Q: The target is an ASCH domain-containing protein from Streptomyces.

Target sequence: MKALTVHQPWADAIAYGGKRTENRSWTPPAAVVGGTILIHAGKTFDAMARFLITDWDALDSWPDARGAVIATAVLTGSHRADGCCSPWGDPRGHHWQLADVQPLAEPVPCRGAQRLWAPTTATIQRIIRTAND

Starting minibinder sequence: SVKEEIAEVEAEIAKLAREHIETAIEGGLDEELAEFQAMIRAGIDSDESFSNAIGVFKPAGSPAARRLVELAKQLRELFRKLKRLQEELARLQ

The two are predicted to dock like this:
């Protein structure tokens, strides 16, 4: 099971805000498409999101967890950006499509890594337990 | 400390970003705001691309449009400062 590290508040936007398009300069490996991925909230907050998320009540209500897995999602596919997937999709790069987003009952702390990365077996087991609670 | 400075800059960015959006909406410039946001999503990587982005507000010529240009310039300076502070913090860790 692979994880994807996402800057805040975009990780919370996925978990709680209805964001189903993630922007990347690279396409996902075919082996991951159709499977579950872990949404890992990184340590960084993207201040540019203050310009781009206009629902301030929602933004201010989100937990802002850092350095933790906060949700699971199904990666259904990707496509090249073509002025699509408003409001979450960037005009360039690749749009990763997410479905079946399930916030965890509580964040599971762990370090992130670049691209798609594999958490330890112990961390994955904790995530699965938290997802079932 | 560097962490305290980052928090202060982030708070000021949030305050000015809220004012920027509210000023655009109240001034009837929501279509221009959407175009500006699309240009930000496409990337602002030079003084020229920034000048082009704020230029979307200039045809209106209103006090709101002038305020939006002023706020965008202030926000750009804050984002540059934030980047320097974040790089400094990374060196300390």
């Amino acid at each position: 099971m692979k994880a994807l590290t996402v800057h805040q508040p975009w990780a919370d936007a996925i978990a709680y805000g209805g964001k189903r398009t993630e922007n990347r300069s690279w396409t996902p490996p075919a082996a991951v498409v159709g499977g579950t991925i872990l949404i890992h909230a990184g340590k960084t907050f993207d201040a540019m999101a203050r310009f781009l998320i206009t629902d301030w009540d929602a933004l201010d209500s989100w937990p802002d967890a850092r350095g933790a897995v906060i949700a699971t999602a199904v990666l259904t596919g990707s496509h090249r950006a073509d002025g699509c997937c408003s409001p979450w999709g960037d005009p360039r790069g690749h749009h990763w499509q997410l479905a079946d987003v399930q916030p965890l009952a509580e964040p599971v702390p762990c370090r992130g890594a670049q691209r798609l990365w594999a958490p330890t077996t112990a961390t994955i087991q904790r995530i699965i337990r938290t997802a079932n609670d | 400390s560097v962490k305290e400075e980052i928090a202060e800059v982030e708070a000021e960015i949030a305050k000015l970003a809220r004012e920027h959006i509210e000023t655009a909406i109240e001034g009837g410039l929501d279509e221009e705001l959407a175009e500006f946001q699309a240009m930000i999503r496409a990337g602002i990587d030079s003084d020229e691309s920034f000048s082009n982005a704020i230029g979307v507000f200039k045809p209106a010529g209103s006090p709101a449009a002038r305020r939006l240009v002023e706020l965008a310039k202030q926000l750009r300076e804050l984002f540059r400062k934030l980047k320097r502070l974040q790089e400094e913090l990374a060196r300390l860790q």

A: All structures and outcomes here are computer predictions, with no binding measurements behind them.

Q: The first variant combines p.Ile13Met, p.Ala17Gln and p.Phe79Leu in the binder. How does it fare?

A: It underperforms the starting design in silico, and no reliable bound arrangement emerges. Originally, Ile13 rests against target Ala47, Ala17 against target Arg50, and Phe79 against target Ala47, Met48 and Phe51. Reshaping all these side chains may spoil a close fit, though no single replacement can be blamed. The starting design remains the template, the best design so far, on which each variant is built.

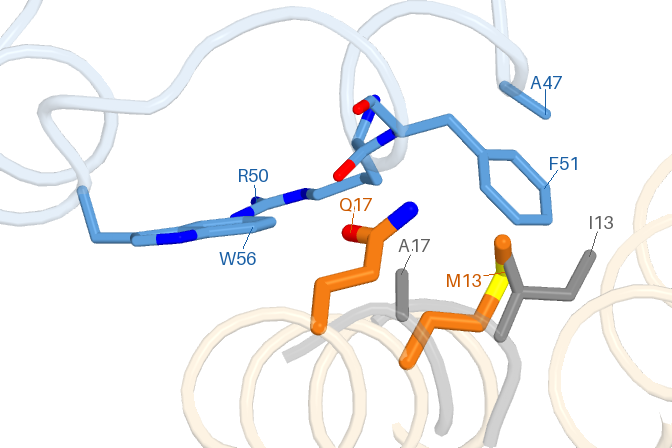
Binder p.Ala17Gln and p.Ile13Met near target Ala47, Arg50, Phe51 and Trp56, with old side chains gray, new ones orange and target residues blue. Only one of the repeated predictions is pictured each time, with dashes for its possible hydrogen bonds; only those that persist from model to model count as bonds in the text.

Q: What about p.Ala17Gly, in the first helix?

A: It outperforms the template in silico and is carried forward. Without the methyl group, position 17 only grazes target Arg50, and binder Ala14 and Ile21 lose their packing with target Arg50 and Phe51, respectively. However, binder Ile13 now reaches Arg50, and salt bridges join binder Glu10 to target Arg66 and binder Arg18 to target Asp60. The extra room may let the helix settle differently.

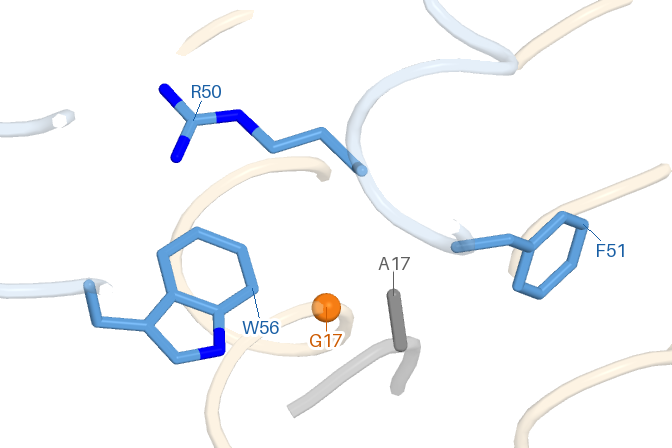
Binder p.Ala17Gly with target Arg50, Phe51 and Trp56.

Q: And p.Glu22Leu, further along that helix?

A: It is computed to be about neutral, so the template stays. Neither side chain keeps a lasting contact with the target. The bridge from binder Arg18 to target Asp60 disappears, which suggests that it is dispensable.

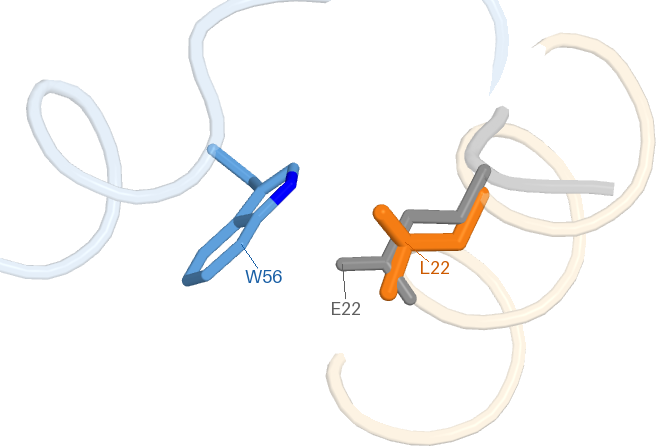
Binder p.Glu22Leu with target Trp56.

Q: How do p.Arg18Ser, p.Ile21Met and p.Arg41Tyr do together?

A: They are computed to be strongly unfavorable, leaving the binder's placement uncertain. In the template, Arg18 and Ile21 both meet target Trp56, with Ile21 also against target Thr54. Arg41, in the second helix, lies along target Leu52 and hydrogen-bonds to the backbone of target Pro87. Arginine offers both a hydrocarbon stem and a charged tip, a pairing neither serine nor tyrosine reproduces, but the individual effects are unresolved.

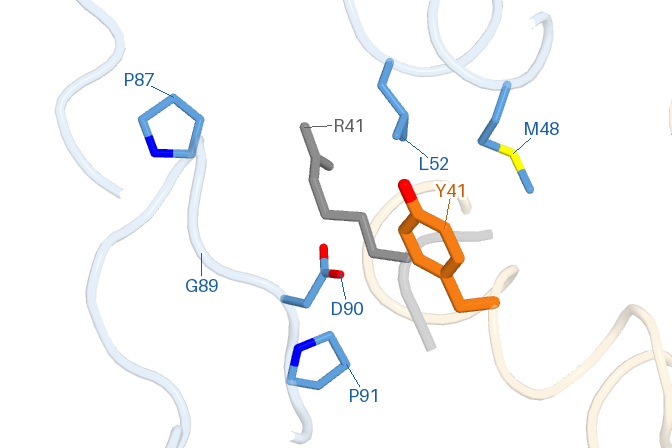
Binder p.Arg41Tyr with target Met48, Leu52, Pro87, Gly89, Asp90 and Pro91.

Q: What happens with p.Gln37Val, p.Arg41Tyr and p.Ala42Met, all in the second helix?

A: This variant underperforms badly in silico and has no dependable docked position. Template Gln37 touches target Leu52 and hydrogen-bonds to the backbone of target Phe51, a bond valine's side chain cannot make. Arg41 is lost again, and a long methionine goes where Ala42 skims target Pro91. Any of these could contribute.

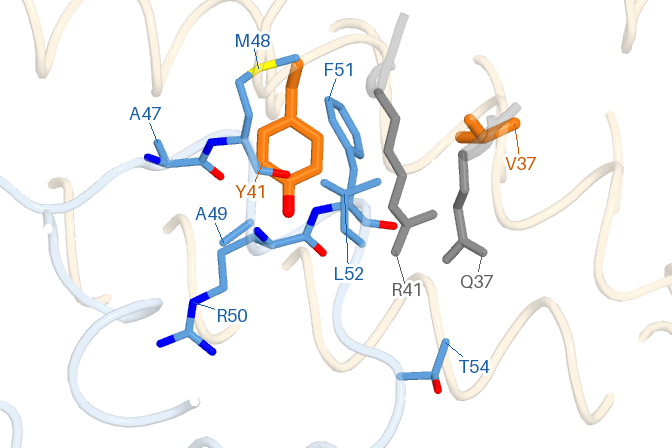
Binder p.Arg41Tyr and p.Gln37Val, overlaid on the earlier design's pose, with target Ala47, Met48, Arg50, Phe51 and Leu52.

Q: What does p.Ala42Val do alone?

A: It too is computed to be highly unfavorable, with no trustworthy complex predicted. Although Ala42 makes only slight contact with target Pro91, there may be little room beside that loop. Valine is both bulkier and less suited to a helix, so a light contact need not mean a tolerant position.

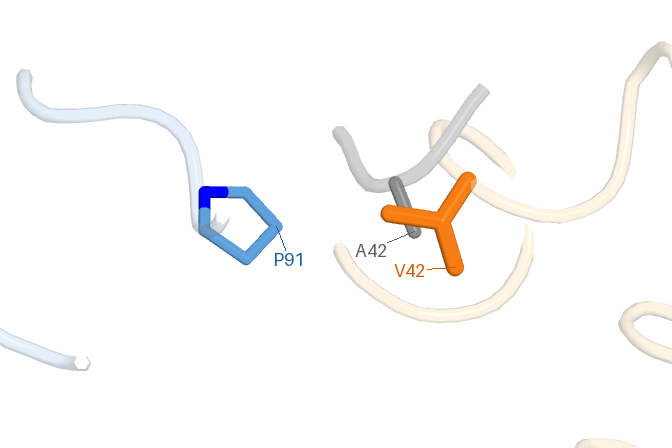
Binder p.Ala42Val with target Pro91.

Q: Next come p.Ala14Met, p.Arg18Lys and p.Phe79Glu. What is the result?

A: The combination underperforms in silico. Met14 makes fuller contact with target Arg50 than alanine does, while Lys18 stays against target Trp56 but drops the bridge to target Asp60. Glu79, in the fourth helix, keeps target Ala47 and Met48 but loses target Phe51. Putting a charge in place of a ring on that nonpolar patch is a plausible cost, though it is not isolated here.

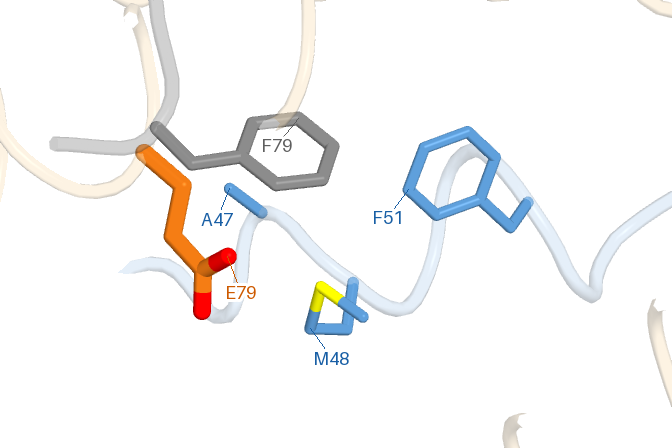
Binder p.Phe79Glu with target Ala47, Met48 and Phe51.

Q: How about p.Gln86Glu, later in the fourth helix?

A: It is computed to be very unfavorable, and the binder cannot be placed with confidence. Gln86 only brushes target Thr44 and Phe45. Glutamate has nearly the same shape, which points to its charge, but such faint contacts do not explain so large an effect.

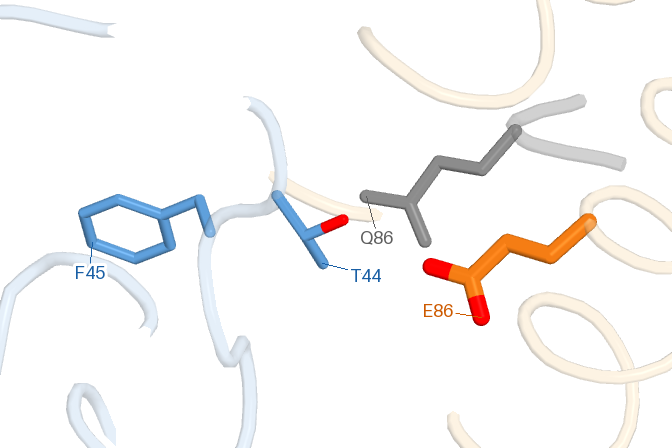
Binder p.Gln86Glu with target Thr44 and Phe45.

Q: What comes of p.Phe36Met, p.Ile40Glu and p.Phe79Met?

A: The variant underperforms by a wide margin in silico, without settling into a credible complex. Template Phe36, Ile40 and Phe79 all touch target Phe51, and Ile40 also meets target Met48 and Leu52. Trading rings for flexible chains while adding a carboxylate probably disrupts this hydrophobic cluster, although each replacement's share is unknown.

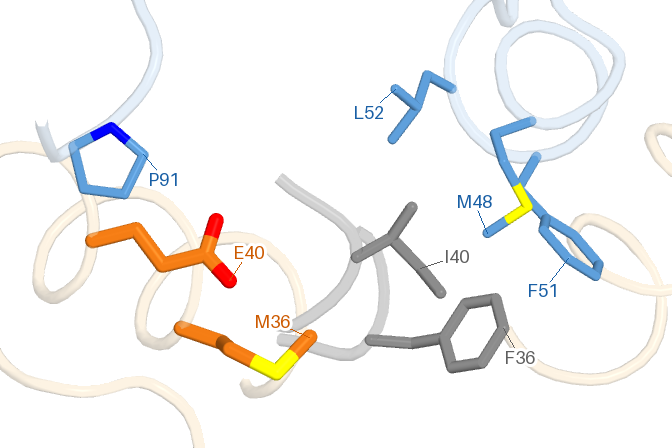
Binder p.Ile40Glu and p.Phe36Met, overlaid on the earlier design's pose, with target Met48, Phe51, Leu52 and Pro91.

Q: And the combination of p.His20Phe, p.Gln74Lys and p.Leu92Glu?

A: It greatly outperforms the template in silico, and all three replacements are carried forward. Phe20, in the first helix, meets target Phe51 as histidine does, but with a wholly nonpolar ring. Binder Ala14 regains target Arg50, Ile21 regains target Phe51, and Ser46 picks up target Met48, while binder Ile13 and Ala72 lose Arg50 and Phe51, respectively. Positions 74 and 92 have no sustained target contact before or after. That makes Phe20 the likeliest contributor, but the other two could act through the binder's fold or charge.

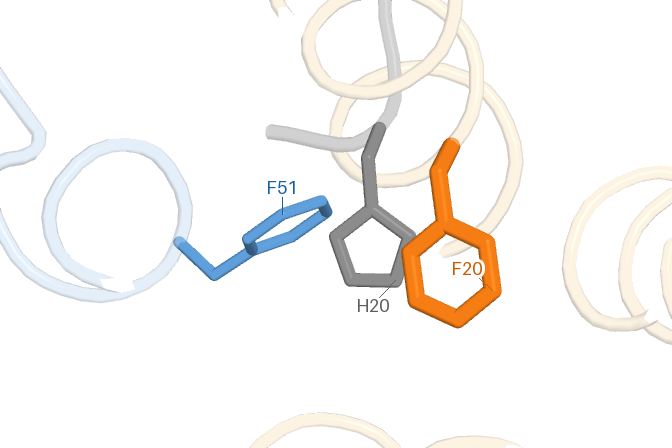
Binder p.His20Phe with target Phe51.

Q: What does the neighboring p.Ile21Val do?

A: It is computed to be strongly unfavorable. Ile21 sits firmly against target Phe51 and Trp56, whereas valine, one carbon smaller, merely skims them and target Arg50 and Thr54. Binder Ile40 also loses Phe51, and binder Ser46 loses target Met48. Isoleucine's reach seems necessary to span the two aromatic rings.

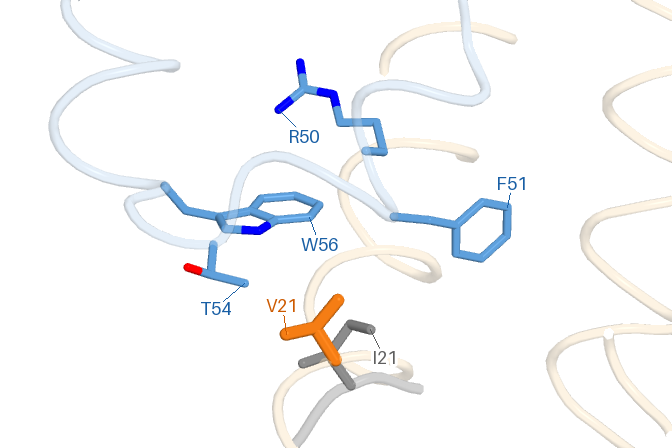
Binder p.Ile21Val with target Arg50, Phe51, Thr54 and Trp56.

Q: How does p.Ile40Met compare?

A: In silico it underperforms severely. Methionine retains target Met48 and Phe51 but gives up target Leu52. Both side chains are hydrophobic, so shape probably matters: branched isoleucine fills this spot in a way that a flexible, straight chain does not.

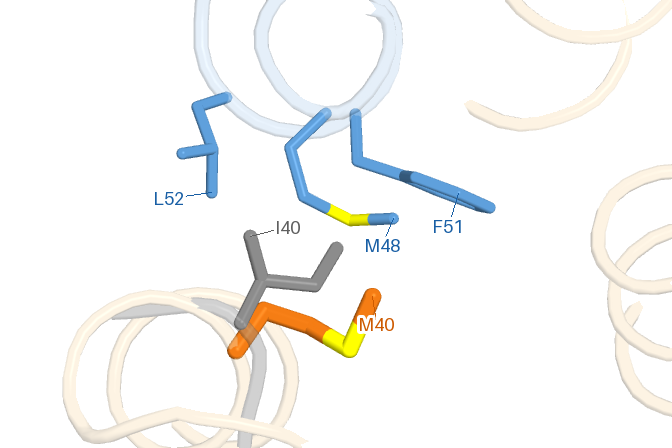
Binder p.Ile40Met with target Met48, Phe51 and Leu52.

Q: What about p.Phe79Tyr, which adds a hydroxyl?

A: The replacement is computed to be highly unfavorable. Tyr79 still meets target Ala47 and Met48, but loses target Phe51, as do binder Ile21 and Ile40. Contact with target Arg50 passes from binder Ala14 to Ile13. A polar tip may fit poorly in this cluster and unsettle its neighbors, consistent with the earlier glutamate also losing Phe51.

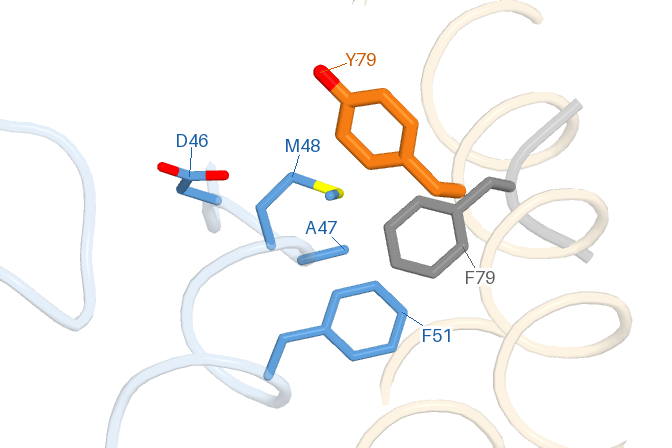
Binder p.Phe79Tyr with target Asp46, Ala47, Met48 and Phe51.

Q: What follows from p.Ile13Val, p.Phe20His and p.Phe50Tyr together?

A: The variant underperforms heavily in silico. Position 13 switches from target Ala47 to target Arg50. His20 still touches target Phe51, and Tyr50, in the third helix, keeps both it and target Met48. Elsewhere, binder Ser46 loses Met48, and the backbone hydrogen bond from binder Ala42 to target Arg92 goes. More polar rings around Phe51 may be costly, but this combination does not prove Phe20's role.

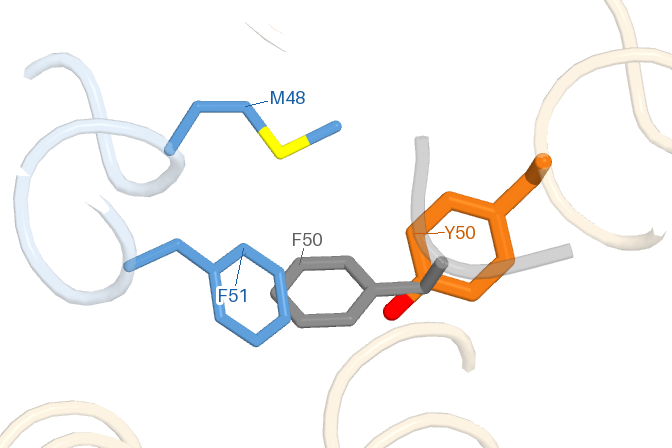
Binder p.Phe50Tyr with target Met48 and Phe51, the old binder overlaid on the new pose.

Q: And p.Arg41Val by itself?

A: It is computed to be very unfavorable. Valine hardly reaches target Leu52, which arginine lies against, and the binder shifts position. Binder Gln37 gains packing with target Phe51, but Ile40 loses Leu52, Glu10 its bridge to target Arg66, and Ala42 its bond to target Arg92. Arginine's length and polar tip may help seat the binder, which would also fit the variants containing tyrosine here.

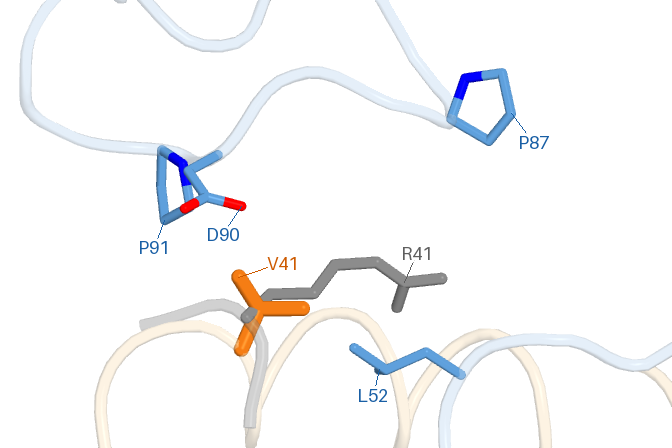
Binder p.Arg41Val with target Leu52, Pro87, Asp90 and Pro91.

Q: How does p.Gln86Glu behave on the present template?

A: It underperforms in silico again, though less drastically. This time the complex is defined, and glutamate brushes target Thr44 and Phe45 just as glutamine does. Binder Arg41 gains a salt bridge to target Asp90, but Ile40 loses target Phe51 and Ser46 loses target Met48. The cost may be indirect, since the local contacts do not account for it.

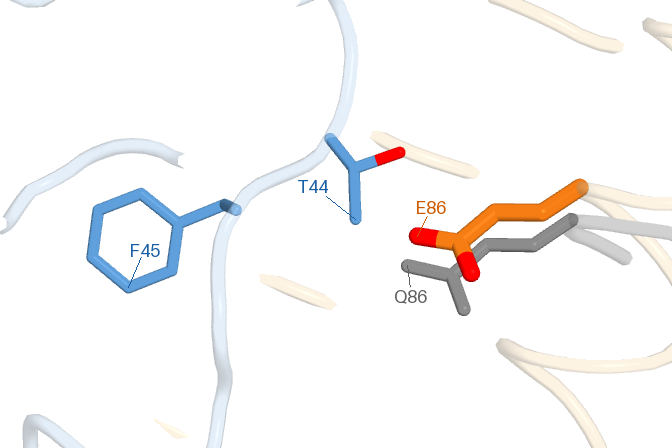
Binder p.Gln86Glu on the present template, with target Thr44 and Phe45.

Q: What about p.Gly17Ala, which restores the starting residue?

A: This variant outperforms the template in silico and takes its place. Glycine only grazes target Phe51, whereas alanine nestles against it and target Arg50. Binder Arg41 gains the bridge to target Asp90. On the other hand, binder Arg18 loses target Asp60, Ile40 loses Phe51, and Glu10 comes near the like-charged target Asp64. Alanine generally stabilizes helices, but since glycine is preferred on the starting design, the choice evidently depends on context, perhaps on the nearby Phe20.

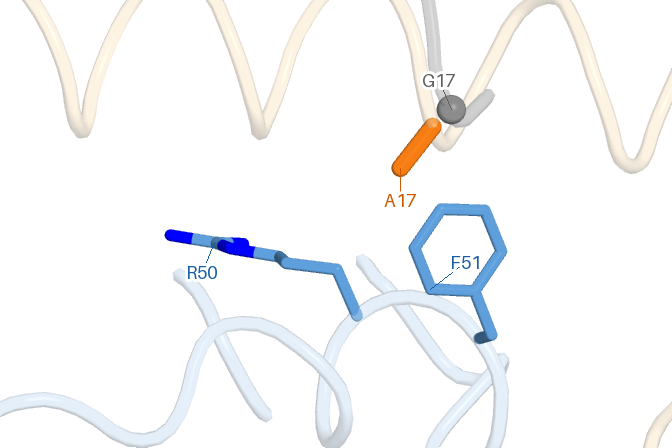
Binder p.Gly17Ala with target Arg50 and Phe51.

Q: How do p.Glu10Met, p.Phe50Tyr and p.Leu75Met fare?

A: Together they are computed to be strongly unfavorable. Met10 keeps target Phe45, adds target Ala47 and removes the charge near target Asp64, but sacrifices the salt bridge to target Arg66. Tyr50 loses its hold on target Met48 and Phe51. Met75 touches Phe51 as leucine does, and binder Ile40 regains it. The lost bridge and lost ring contacts are both plausible causes.

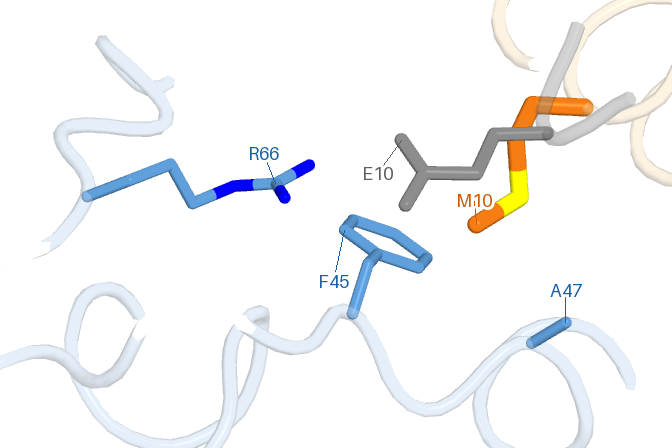
Binder p.Glu10Met with target Phe45, Ala47 and Arg66.

Q: And p.Leu89Asp, near the binder's C-terminus?

A: It performs about level with the template in silico and is not kept. Neither leucine nor aspartate engages the target consistently, which probably explains why so different a side chain is tolerated.

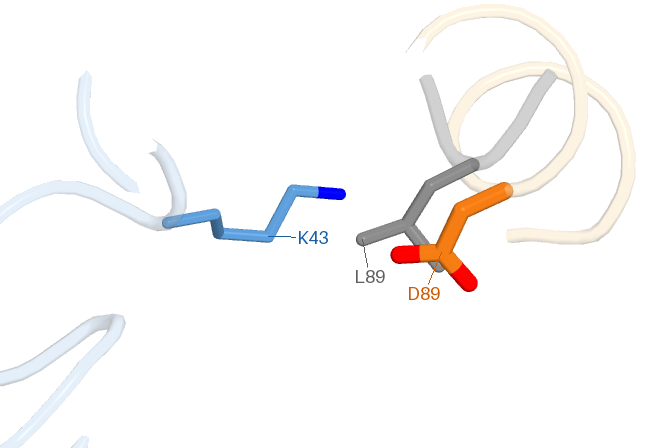
Binder p.Leu89Asp with target Lys43.

Q: Which design is best overall?

A: The template produced by p.Gly17Ala, which far outperforms the starting design in silico and has a confidently predicted interface. With position 17 back to alanine, it differs from the start by p.His20Phe, p.Gln74Lys and p.Leu92Glu.

Its sequence: SVKEEIAEVEAEIAKLAREFIETAIEGGLDEELAEFQAMIRAGIDSDESFSNAIGVFKPAGSPAARRLVELAKKLRELFRKLKRLQEELAREQ

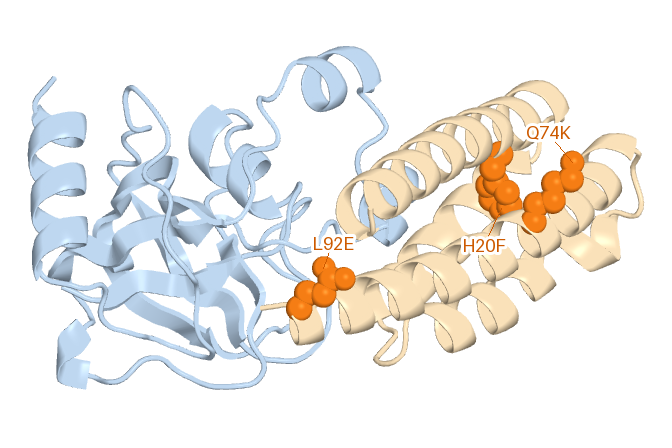
The final complex, with the target pale blue, the binder pale orange and side chains that differ from the start as orange spheres.

Q: What does this target want from a binder?

A: The predictions favor a closely fitted hydrophobic cluster around target Phe51 and its neighbors Ala47, Met48 and Leu52. The binder supplies it with phenylalanines at 20, 36, 50 and 79, Leu75, and isoleucines at 21 and 40, with Ile21 also reaching target Trp56. Single replacements support Ile21, Ile40 and Phe79 directly, while the evidence for the others comes from combinations.

Around that cluster, they favor small residues at binder positions 17 and 42, a long arginine at 41 reaching target Pro87 and Asp90, and neutral glutamine over glutamate at 86. Binder Gln37's bond to the backbone of target Phe51 and Glu10's bridge to target Arg66 also feature in the best design, though neither residue is varied alone. Binder positions 22 and 89 appear tolerant.

The predictions argue against hydroxyls or charges inside the cluster, shortening Ile21 or Arg41, enlarging Ala42, and assuming that one hydrophobic side chain can stand in for another.